# Antibody design against a DUF7660 domain-containing protein

The target is the DUF7660 domain-containing protein from Nonomuraea glycinis.

Target sequence: MDLVTDTERIVTREDLANFVAALAAAADSPEVDEWENNNLPRFLDGLSGWLYGMRGYFVNQGLNEPEQPSWKLVGEMLAAATLYE

Starting antibody Fv, numbered sequentially along each chain: VH: EVQLQESGPSLVKPSQTLSLTCSVTGDSISKYLWSWIRKFPGNKLEYMGYIFPFGYTDYHPSLKSRISITRDTSKNQYYLQLNSVTTEDTATYYCASSPRGVWGAGTTVTVSS VL: DIVLTQSPATLSVTPGDSVSLSCRASQSVFDRFHWYQQKSHESPRLLIKYISTLESGIPSRFSGSGSGTDFTLSINSVETEDFGMYFCQQRRLGLHTFGGGTKLEIK

This is the structural model for those sequences.
Amino acid sequence: MDLVTDTERIVTREDLANFVAALAAAADSPEVDEWENNNLPRFLDGLSGWLYGMRGYFVNQGLNEPEQPSWKLVGEMLAAATLYE
Amino acid sequence: EVQLQESGPSLVKPSQTLSLTCSVTGDSISKYLWSWIRKFPGNKLEYMGYIFPFGYTDYHPSLKSRISITRDTSKNQYYLQLNSVTTEDTATYYCASSPRGVWGAGTTVTVSS
Amino acid sequence: DIVLTQSPATLSVTPGDSVSLSCRASQSVFDRFHWYQQKSHESPRLLIKYISTLESGIPSRFSGSGSGTDFTLSINSVETEDFGMYFCQQRRLGLHTFGGGTKLEIK
């Protein structure tokens, strides 16, 4: 699973659902050993940390933080939560 | 097996820019968090910053005004730029992958007139 | 900044002794707390990740414990190859920091 490439394809709610199903499959495979946050408490801690710091992600790109998340942004948060610390 | 190797100058003059390269073999730099860490004389370690898979970077607050970490995924390399160096930037510089516990051998950089 | 304070700064021991190295964090770091060893002329080596998980290839005489803000690295029956510097690290919430180090030296 290539997290960058796979999140860039997310446009609809169904695209996000397919992406999350792929994350679930990766989590149930040896691929999960490549995640920093490979258990539920650490994954949620990573997601929380990313959400607190997410303004920096938009600033790095010269963008304003959107008022509402797109389906793609939700996918990006979940992908980031596998590794963010 | 993942391996990291630093390269760059060993001597830089004050006020110049320090530029280092980390070459990575055995895995893709697009997958993990990749870091620069330095060790000062006197055995103090400082985490300088990192680059994240989406290209997101975060830096030590004391360095934010003069540091840049970038990457070239086609070469599987990432880079450190540290502007306006002083003698206090004399250190051994390491590239590292923290999740994997893998470090480069380190490169010693002296900032001197 | 999360400050990590290691103590003692230097620990002089005879091979065969058992020792404990302390690291205190200025605020909670969840489980994102790690121990490194660095011998002369070598790169840092990860010993223990996530408080107590021994890295592959590290001898079982090393162990880690603690929670919240107080953490301990223990070495049962120090061997001659164990002398060197020991650093704690926290990796929580974007900014990663190291302790000042403990030097383990032969008495």
């Amino acid at each position: 699973m290539d997290l960058v490439t796979d999140t860039e394809r997310i446009v609809t709610r169904e695209d996000l659902a397919n992406f999350v199903a792929a994350l679930a499959a990766a989590a149930d495979s040896p691929e999960v050993d490549e995640w920093e946050n490979n258990n539920l408490p650490r994954f949620l801690d990573g997601l929380s940390g990313w959400l607190y710091g997410m303004r920096g992600y938009f600033v790095n790109q010269g963008l304003n933080e959107p008022e509402q998340p797109s389906w793609k942004l939700v996918g990006e948060m979940l992908a980031a939560a596998t590794l963010y610390e | 097996e993942v391996q990291l190797q630093e390269s760059g100058p060993s001597l830089v003059k004050p006020s110049q820019t320090l530029s280092l390269t980390c070459s990575v073999t055995g895995d893709s730099i697009s997958k993990y968090l990749w870091s620069w860490i330095r060790k000062f004389p006197g055995n103090k370690l400082e985490y300088m910053g990192y680059i994240f898979p989406f290209g997101y970077t975060d830096y030590h607050p004391s360095l934010k005004s003069r540091i840049s970490i970038t990457r070239d995924t086609s070469k599987n390399q990432y880079y450190l730029q540290l502007n306006s160096v002083t003698t206090e930037d004399t250190a051994t510089y390491y590239c590292a992958s923290s999740p994997r516990g893998v470090w480069g051998a380190g490169t010693t950089v002296t900032v001197s007139s | 900044d999360i400050v990590l304070t290691q103590s003692p700064a230097t620990l002089s021991v005879t091979p065969g002794d058992s020792v404990s190295l302390s690291c205190r964090a200025s605020q909670s770091v969840f489980d994102r707390f790690h121990w490194y060893q660095q011998k002369s002329h070598e790169s840092p080596r990860l010993l223990i990740k996530y408080i107590s998980t021994l890295e592959s290839g590290i001898p079982s005489r090393f162990s880690g414990s603690g929670s919240g803000t107080d953490f301990t690295l223990s070495i049962n029956s120090v061997e001659t190859e164990d002398f060197g510097m020991y650093f704690c690290q926290q990796r929580r919430l974007g900014l990663h920091t190291f302790g000042g180090g403990t030097k383990l030296e032969i008495k």

All structures and binding outcomes here are computed predictions, not measurements.

## Heavy-chain Arg100Lys / light-chain Asp31Glu

Do charge-preserving changes matter at heavy-chain Arg100, which grazes target Glu34, and light-chain Asp31, which forms a salt bridge with target Arg42?

Predicted affinity is essentially unchanged, so the starting design remains the reference, the best so far and the basis for the next changes. The lysine finds no lasting partner, while the glutamate keeps the bridge, probably preserving what matters.

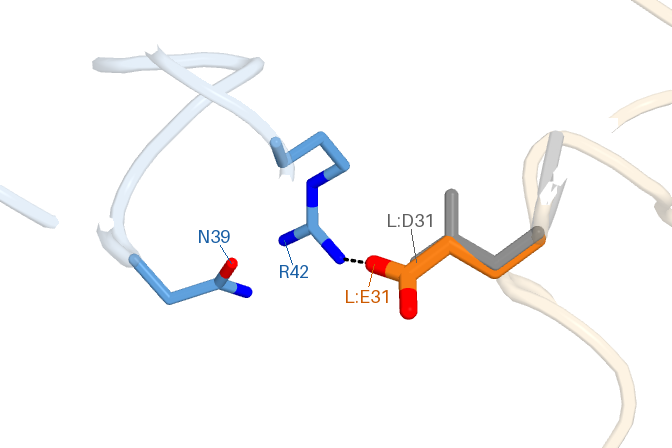
Light-chain Asp31Glu near target Asn39 and Arg42, with the old side chain gray, the new one orange and target residues blue. Dashes in these pictures mark polar contacts in a single prediction; the text goes by what most predictions agree on, which may be fewer bonds.

## Heavy-chain Lys31Arg/Pro99Phe

What happens when heavy-chain Lys31, salt-bridged to target Glu34, becomes arginine and heavy-chain Pro99, resting against target Glu36, becomes phenylalanine?

The pair is computed to be favorable and becomes the reference. The phenylalanine spreads across target Glu34, Trp35 and Glu36, and heavy-chain Arg100 takes over the bridge from position 31. Broader coverage of this target loop may explain the gain, though neither change is tested alone.

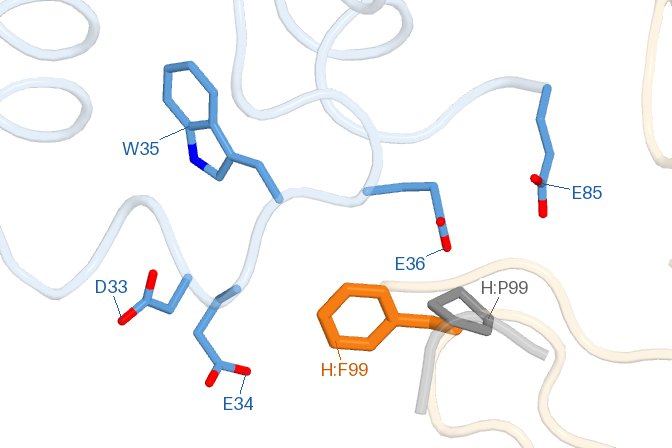
Heavy-chain Pro99Phe beside target Glu34, Trp35 and Glu36.

## Heavy-chain Tyr32Phe/Phe52Trp

Heavy-chain Tyr32 hydrogen-bonds to target Glu34 and touches Leu83, while heavy-chain Phe52 nestles among target Trp50, Ala80, Leu83 and Tyr84. How do phenylalanine and tryptophan, respectively, compare?

Predicted affinity decreases. The tryptophan keeps the same neighbors, while the new phenylalanine meets target Glu34 without a hydrogen bond. Either the missing hydroxyl or the bulkier ring could be responsible.

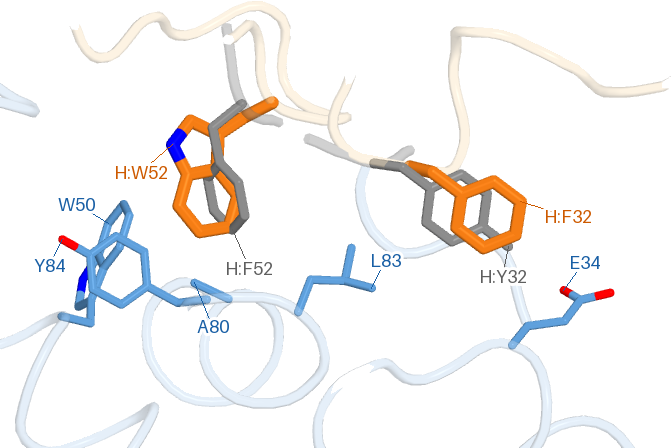
Heavy-chain Tyr32Phe/Phe52Trp with target Glu34, Trp50, Ala80, Leu83 and Tyr84.

## Heavy-chain Ser98Tyr / light-chain Arg91His

What if tyrosine replaces heavy-chain Ser98, which brushes target Glu85, and histidine replaces light-chain Arg91, which forms salt bridges with target Glu36 and Glu85?

The predicted effect is strongly negative. The tyrosine adds little contact, and the histidine hydrogen-bonds to the backbone of target Glu85 but makes neither bridge. Histidine is mostly neutral, so it probably compensates poorly for these acidic groups, although the tyrosine may share the blame.

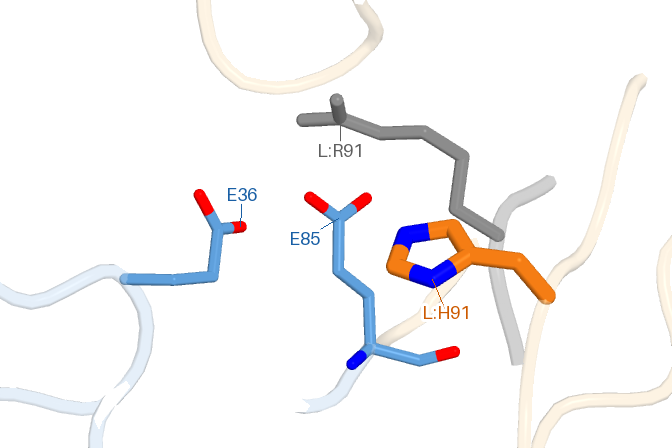
Light-chain Arg91His with target Glu36 and Glu85.

## Heavy-chain Thr57Leu / light-chain Phe30Lys

Heavy-chain Thr57 hydrogen-bonds to target Asn60, and light-chain Phe30 lies along a target helix at Pro41, Arg42 and Asp45. What do leucine and lysine do in their places?

This design is less likely to bind, by the model. The leucine keeps the backbone hydrogen bond but cannot make the side-chain one. The lysine trades the ring's packing for a salt bridge with target Asp45. Both losses may contribute.

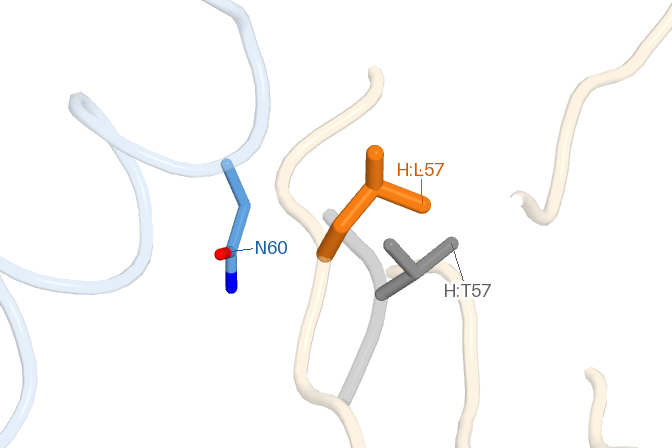
Heavy-chain Thr57Leu beside target Asn60.

## Light-chain Arg32His

Light-chain Arg32 hydrogen-bonds to target Asn37 and the Arg42 backbone, and pairs with the charges of target Asp45 and Glu85. How does histidine fare here?

Predicted affinity decreases sharply. Histidine touches target Arg42 and hydrogen-bonds to Asp45, but the salt bridges disappear. Arginine's reach and charge appear necessary to link these separate parts of the target.

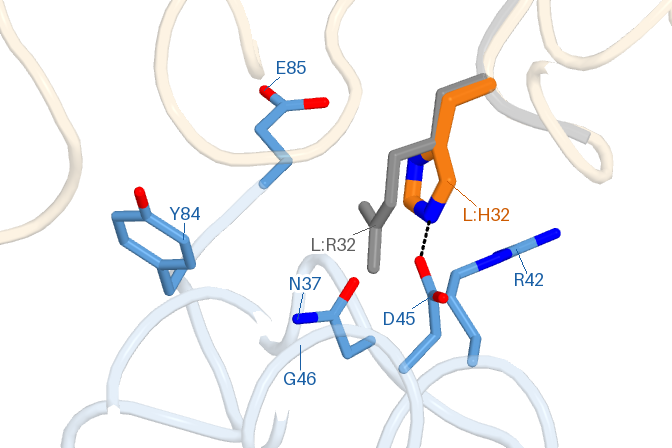
Light-chain Arg32His among target Asn37, Arg42, Asp45 and Glu85.

## Light-chain Phe30Arg/Gly94Ile

What follows when arginine replaces light-chain Phe30 over target Pro41, Arg42 and Asp45, and isoleucine replaces light-chain Gly94, whose backbone hydrogen-bonds to that of target Glu85?

The combination is computed to be unfavorable. The arginine forms a salt bridge with target Asp45 but leaves the ring's other partners. The isoleucine loses the backbone bond, perhaps because a branched side chain prevents close approach. Their separate costs are unknown.

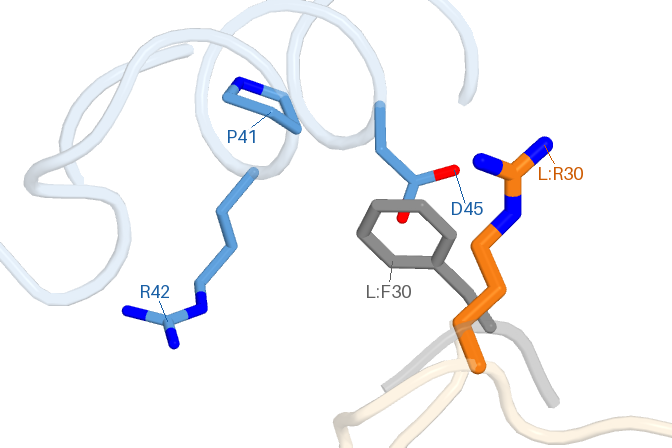
Light-chain Phe30Arg with target Pro41, Arg42 and Asp45.

## Heavy-chain Phe52Trp / light-chain Phe30Tyr

Heavy-chain Phe52 contacts target Trp50, Ala80, Leu83 and Tyr84, and light-chain Phe30 covers target Pro41, Arg42 and Asp45. What comes of larger aromatics at both sites?

By the model, binding becomes much less likely. The tryptophan loses target Trp50, and the tyrosine retains only target Asp45. Aromatic character alone seems insufficient, with exact shape mattering at one or both sites.

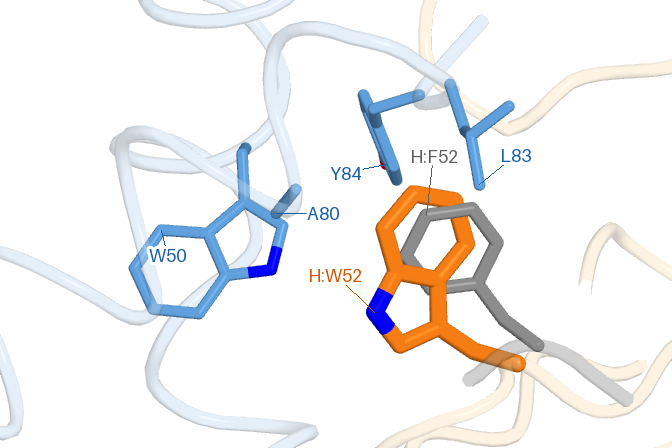
Heavy-chain Phe52Trp with target Trp50, Ala80, Leu83 and Tyr84.

## Light-chain Asp31Tyr

How does the design respond when light-chain Asp31, the salt-bridge partner of target Arg42, becomes tyrosine?

The predicted effect is negative. Tyrosine leans on target Arg42 and hydrogen-bonds to its backbone, but the charge pairing goes, and light-chain Phe30 and Arg32 lose some packing. Since glutamate is tolerated in the earlier pair, negative charge probably matters here.

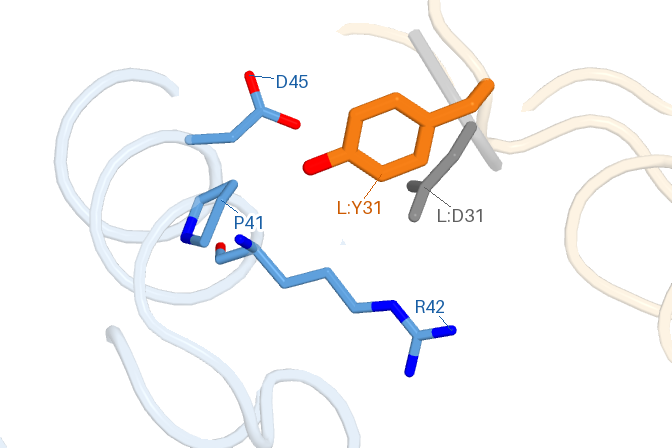
Light-chain Asp31Tyr near target Pro41, Arg42 and Asp45.

## Light-chain Tyr50Leu

Light-chain Tyr50 hydrogen-bonds to the side chain and backbone of target Glu36 and rests against target Arg42. What does leucine do instead?

It is computed to be unfavorable. Leucine only skims target Arg42, and light-chain Arg32 loses its bridge to target Glu85. A shorter side chain without a hydroxyl is likely a poor match for this polar site.

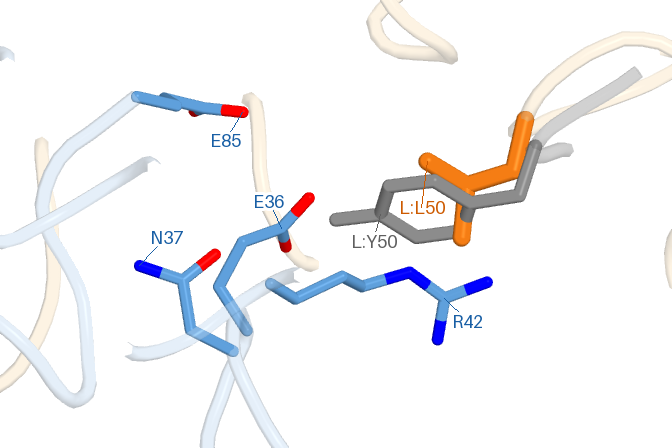
Light-chain Tyr50Leu with target Glu36, Asn37, Arg42 and Glu85.

## Heavy-chain Arg100Tyr / light-chain Phe30Leu

What if heavy-chain Arg100, now bridged to target Glu34, becomes tyrosine while light-chain Phe30, against target Pro41, Arg42 and Asp45, becomes leucine?

There is a large decrease in predicted affinity. The tyrosine makes no persistent contact, the leucine reaches only target Asp45, and heavy-chain Tyr32 loses its hydrogen bond to target Glu34. Losses at both sites plausibly add up.

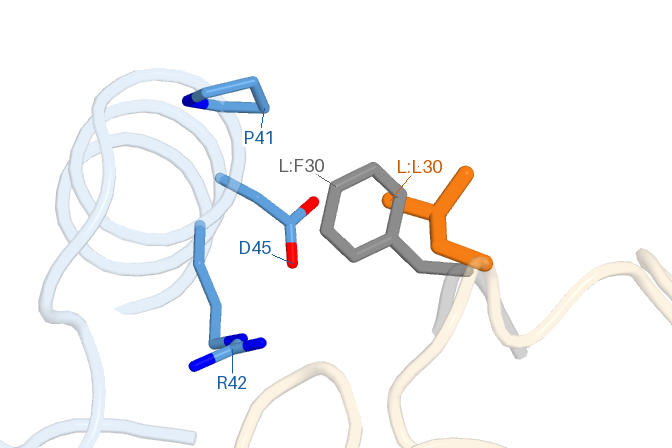
Light-chain Phe30Leu beside target Pro41, Arg42 and Asp45.

## Light-chain Phe30Gly

What is the effect of simply removing the light-chain Phe30 side chain from its place on target Pro41, Arg42 and Asp45?

The change is computed to be highly unfavorable. Glycine has no stable hold on the target. With no accompanying change, this suggests that the ring's packing matters, though added loop flexibility could also contribute.

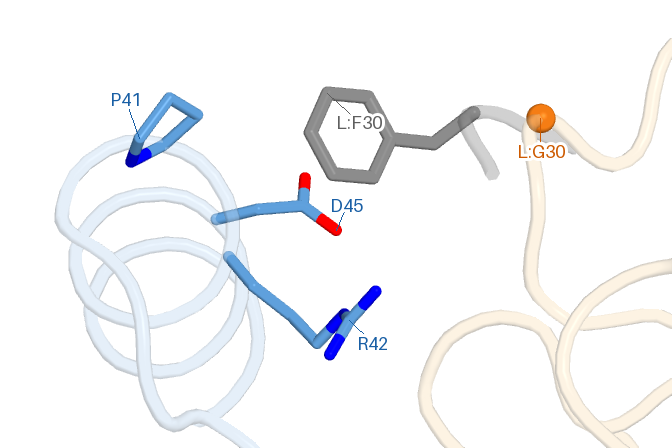
Light-chain Phe30Gly with target Pro41, Arg42 and Asp45.

## Light-chain Leu93Tyr

In the reference, light-chain Leu93 makes only glancing contact with target Gly49 and Glu85. How does tyrosine compare?

Predicted affinity increases, and this design becomes the reference. The tyrosine settles against target Gly49, and its backbone hydrogen-bonds to that of target Glu85. Glycine leaves an open patch on a helix, which a flat ring probably covers well.

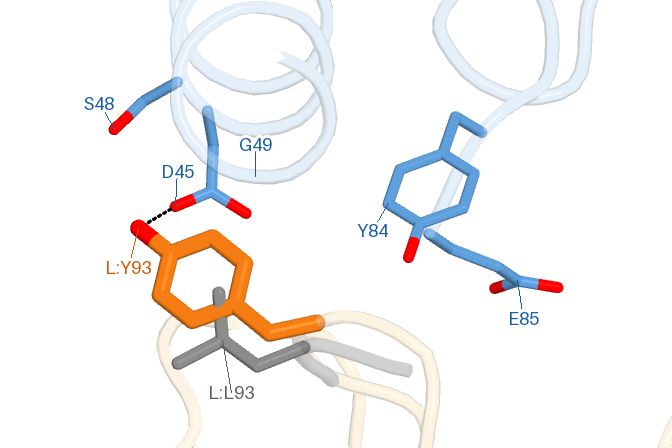
Light-chain Leu93Tyr near target Ser48, Gly49 and Glu85.

## Light-chain Phe30Ser

Does a small polar serine suit the spot where light-chain Phe30 meets target Pro41, Arg42 and Asp45?

The model makes this design far less likely to bind than the new reference. Like glycine, serine fails to engage the target, which points toward the missing ring more than glycine's flexibility.

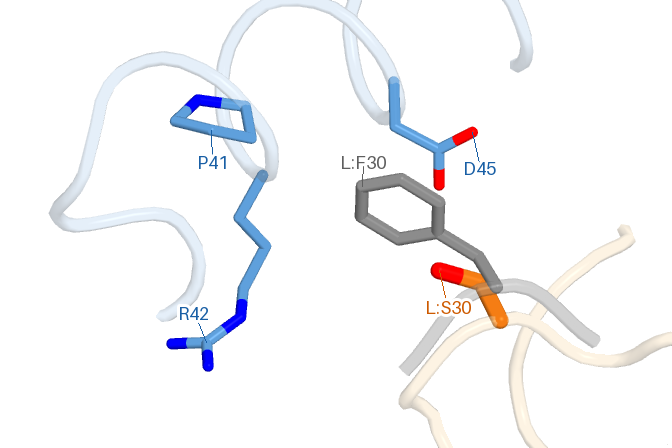
Light-chain Phe30Ser near target Pro41, Arg42 and Asp45.

## Heavy-chain Leu33Phe/Pro53Ile

Heavy-chain Leu33 just reaches target Glu85, and heavy-chain Pro53 lightly brushes target Val4 and Leu83. What happens with phenylalanine and isoleucine there?

The predicted effect is positive, and both changes join the reference. The phenylalanine presses against target Tyr84 and Glu85, and the isoleucine against target Leu3 and Val4. Together they apparently outweigh the loss of heavy-chain Tyr50's contact with target Tyr84 and light-chain Arg32's bridge to target Glu85.

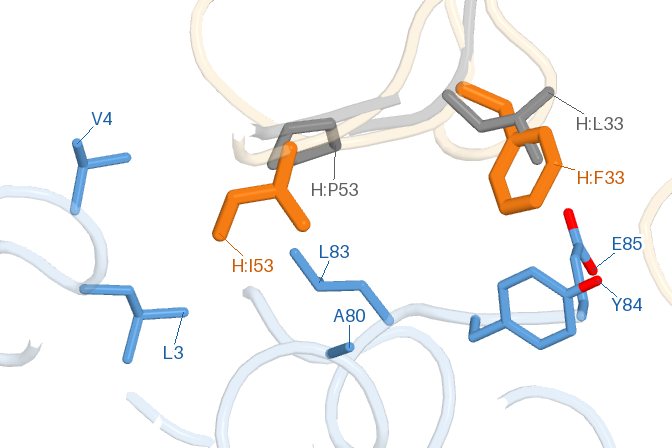
Heavy-chain Leu33Phe/Pro53Ile with target Leu3, Val4, Tyr84 and Glu85.

## The resulting design

The best design carries heavy-chain Lys31Arg/Leu33Phe/Pro53Ile/Pro99Phe and light-chain Leu93Tyr. Its predicted affinity is far above that of the start, and its interface is modeled with confidence.

Final sequence: VH: EVQLQESGPSLVKPSQTLSLTCSVTGDSISRYFWSWIRKFPGNKLEYMGYIFIFGYTDYHPSLKSRISITRDTSKNQYYLQLNSVTTEDTATYYCASSFRGVWGAGTTVTVSS VL: DIVLTQSPATLSVTPGDSVSLSCRASQSVFDRFHWYQQKSHESPRLLIKYISTLESGIPSRFSGSGSGTDFTLSINSVETEDFGMYFCQQRRYGLHTFGGGTKLEIK

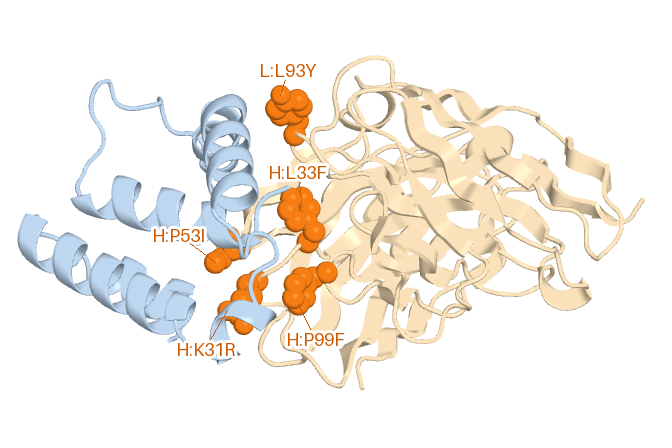
The final complex, with the target pale blue, the binder pale orange and side chains that differ from the start as orange spheres.

## What does this target want from a binder?

The predictions favor matched charges: light-chain Arg32 and Arg91 toward target Asp45 and Glu85, an acidic residue at light-chain 31 for target Arg42, and probably heavy-chain Arg100 for target Glu34. They also favor hydrogen bonds from light-chain Tyr50 to target Glu36 and, less certainly, from heavy-chain Tyr32 and Thr57 to target Glu34 and Asn60.

Around these polar contacts, they favor closely fitting rings: light-chain Phe30 over target Pro41 and Asp45, light-chain Tyr93 over target Gly49, and heavy-chain Phe52 in the hydrophobic patch around target Trp50. Each predicted gain includes a larger side chain where contact is sparse, although heavy-chain Phe33, Ile53 and Phe99 are supported only by paired changes.

The predictions argue against histidine at light-chain 32 or 91 and against every replacement tried for light-chain Phe30. Tryptophan at heavy-chain 52 and isoleucine in place of light-chain Gly94 appear only in unfavorable pairs, suggesting caution with extra bulk where the fit is already close.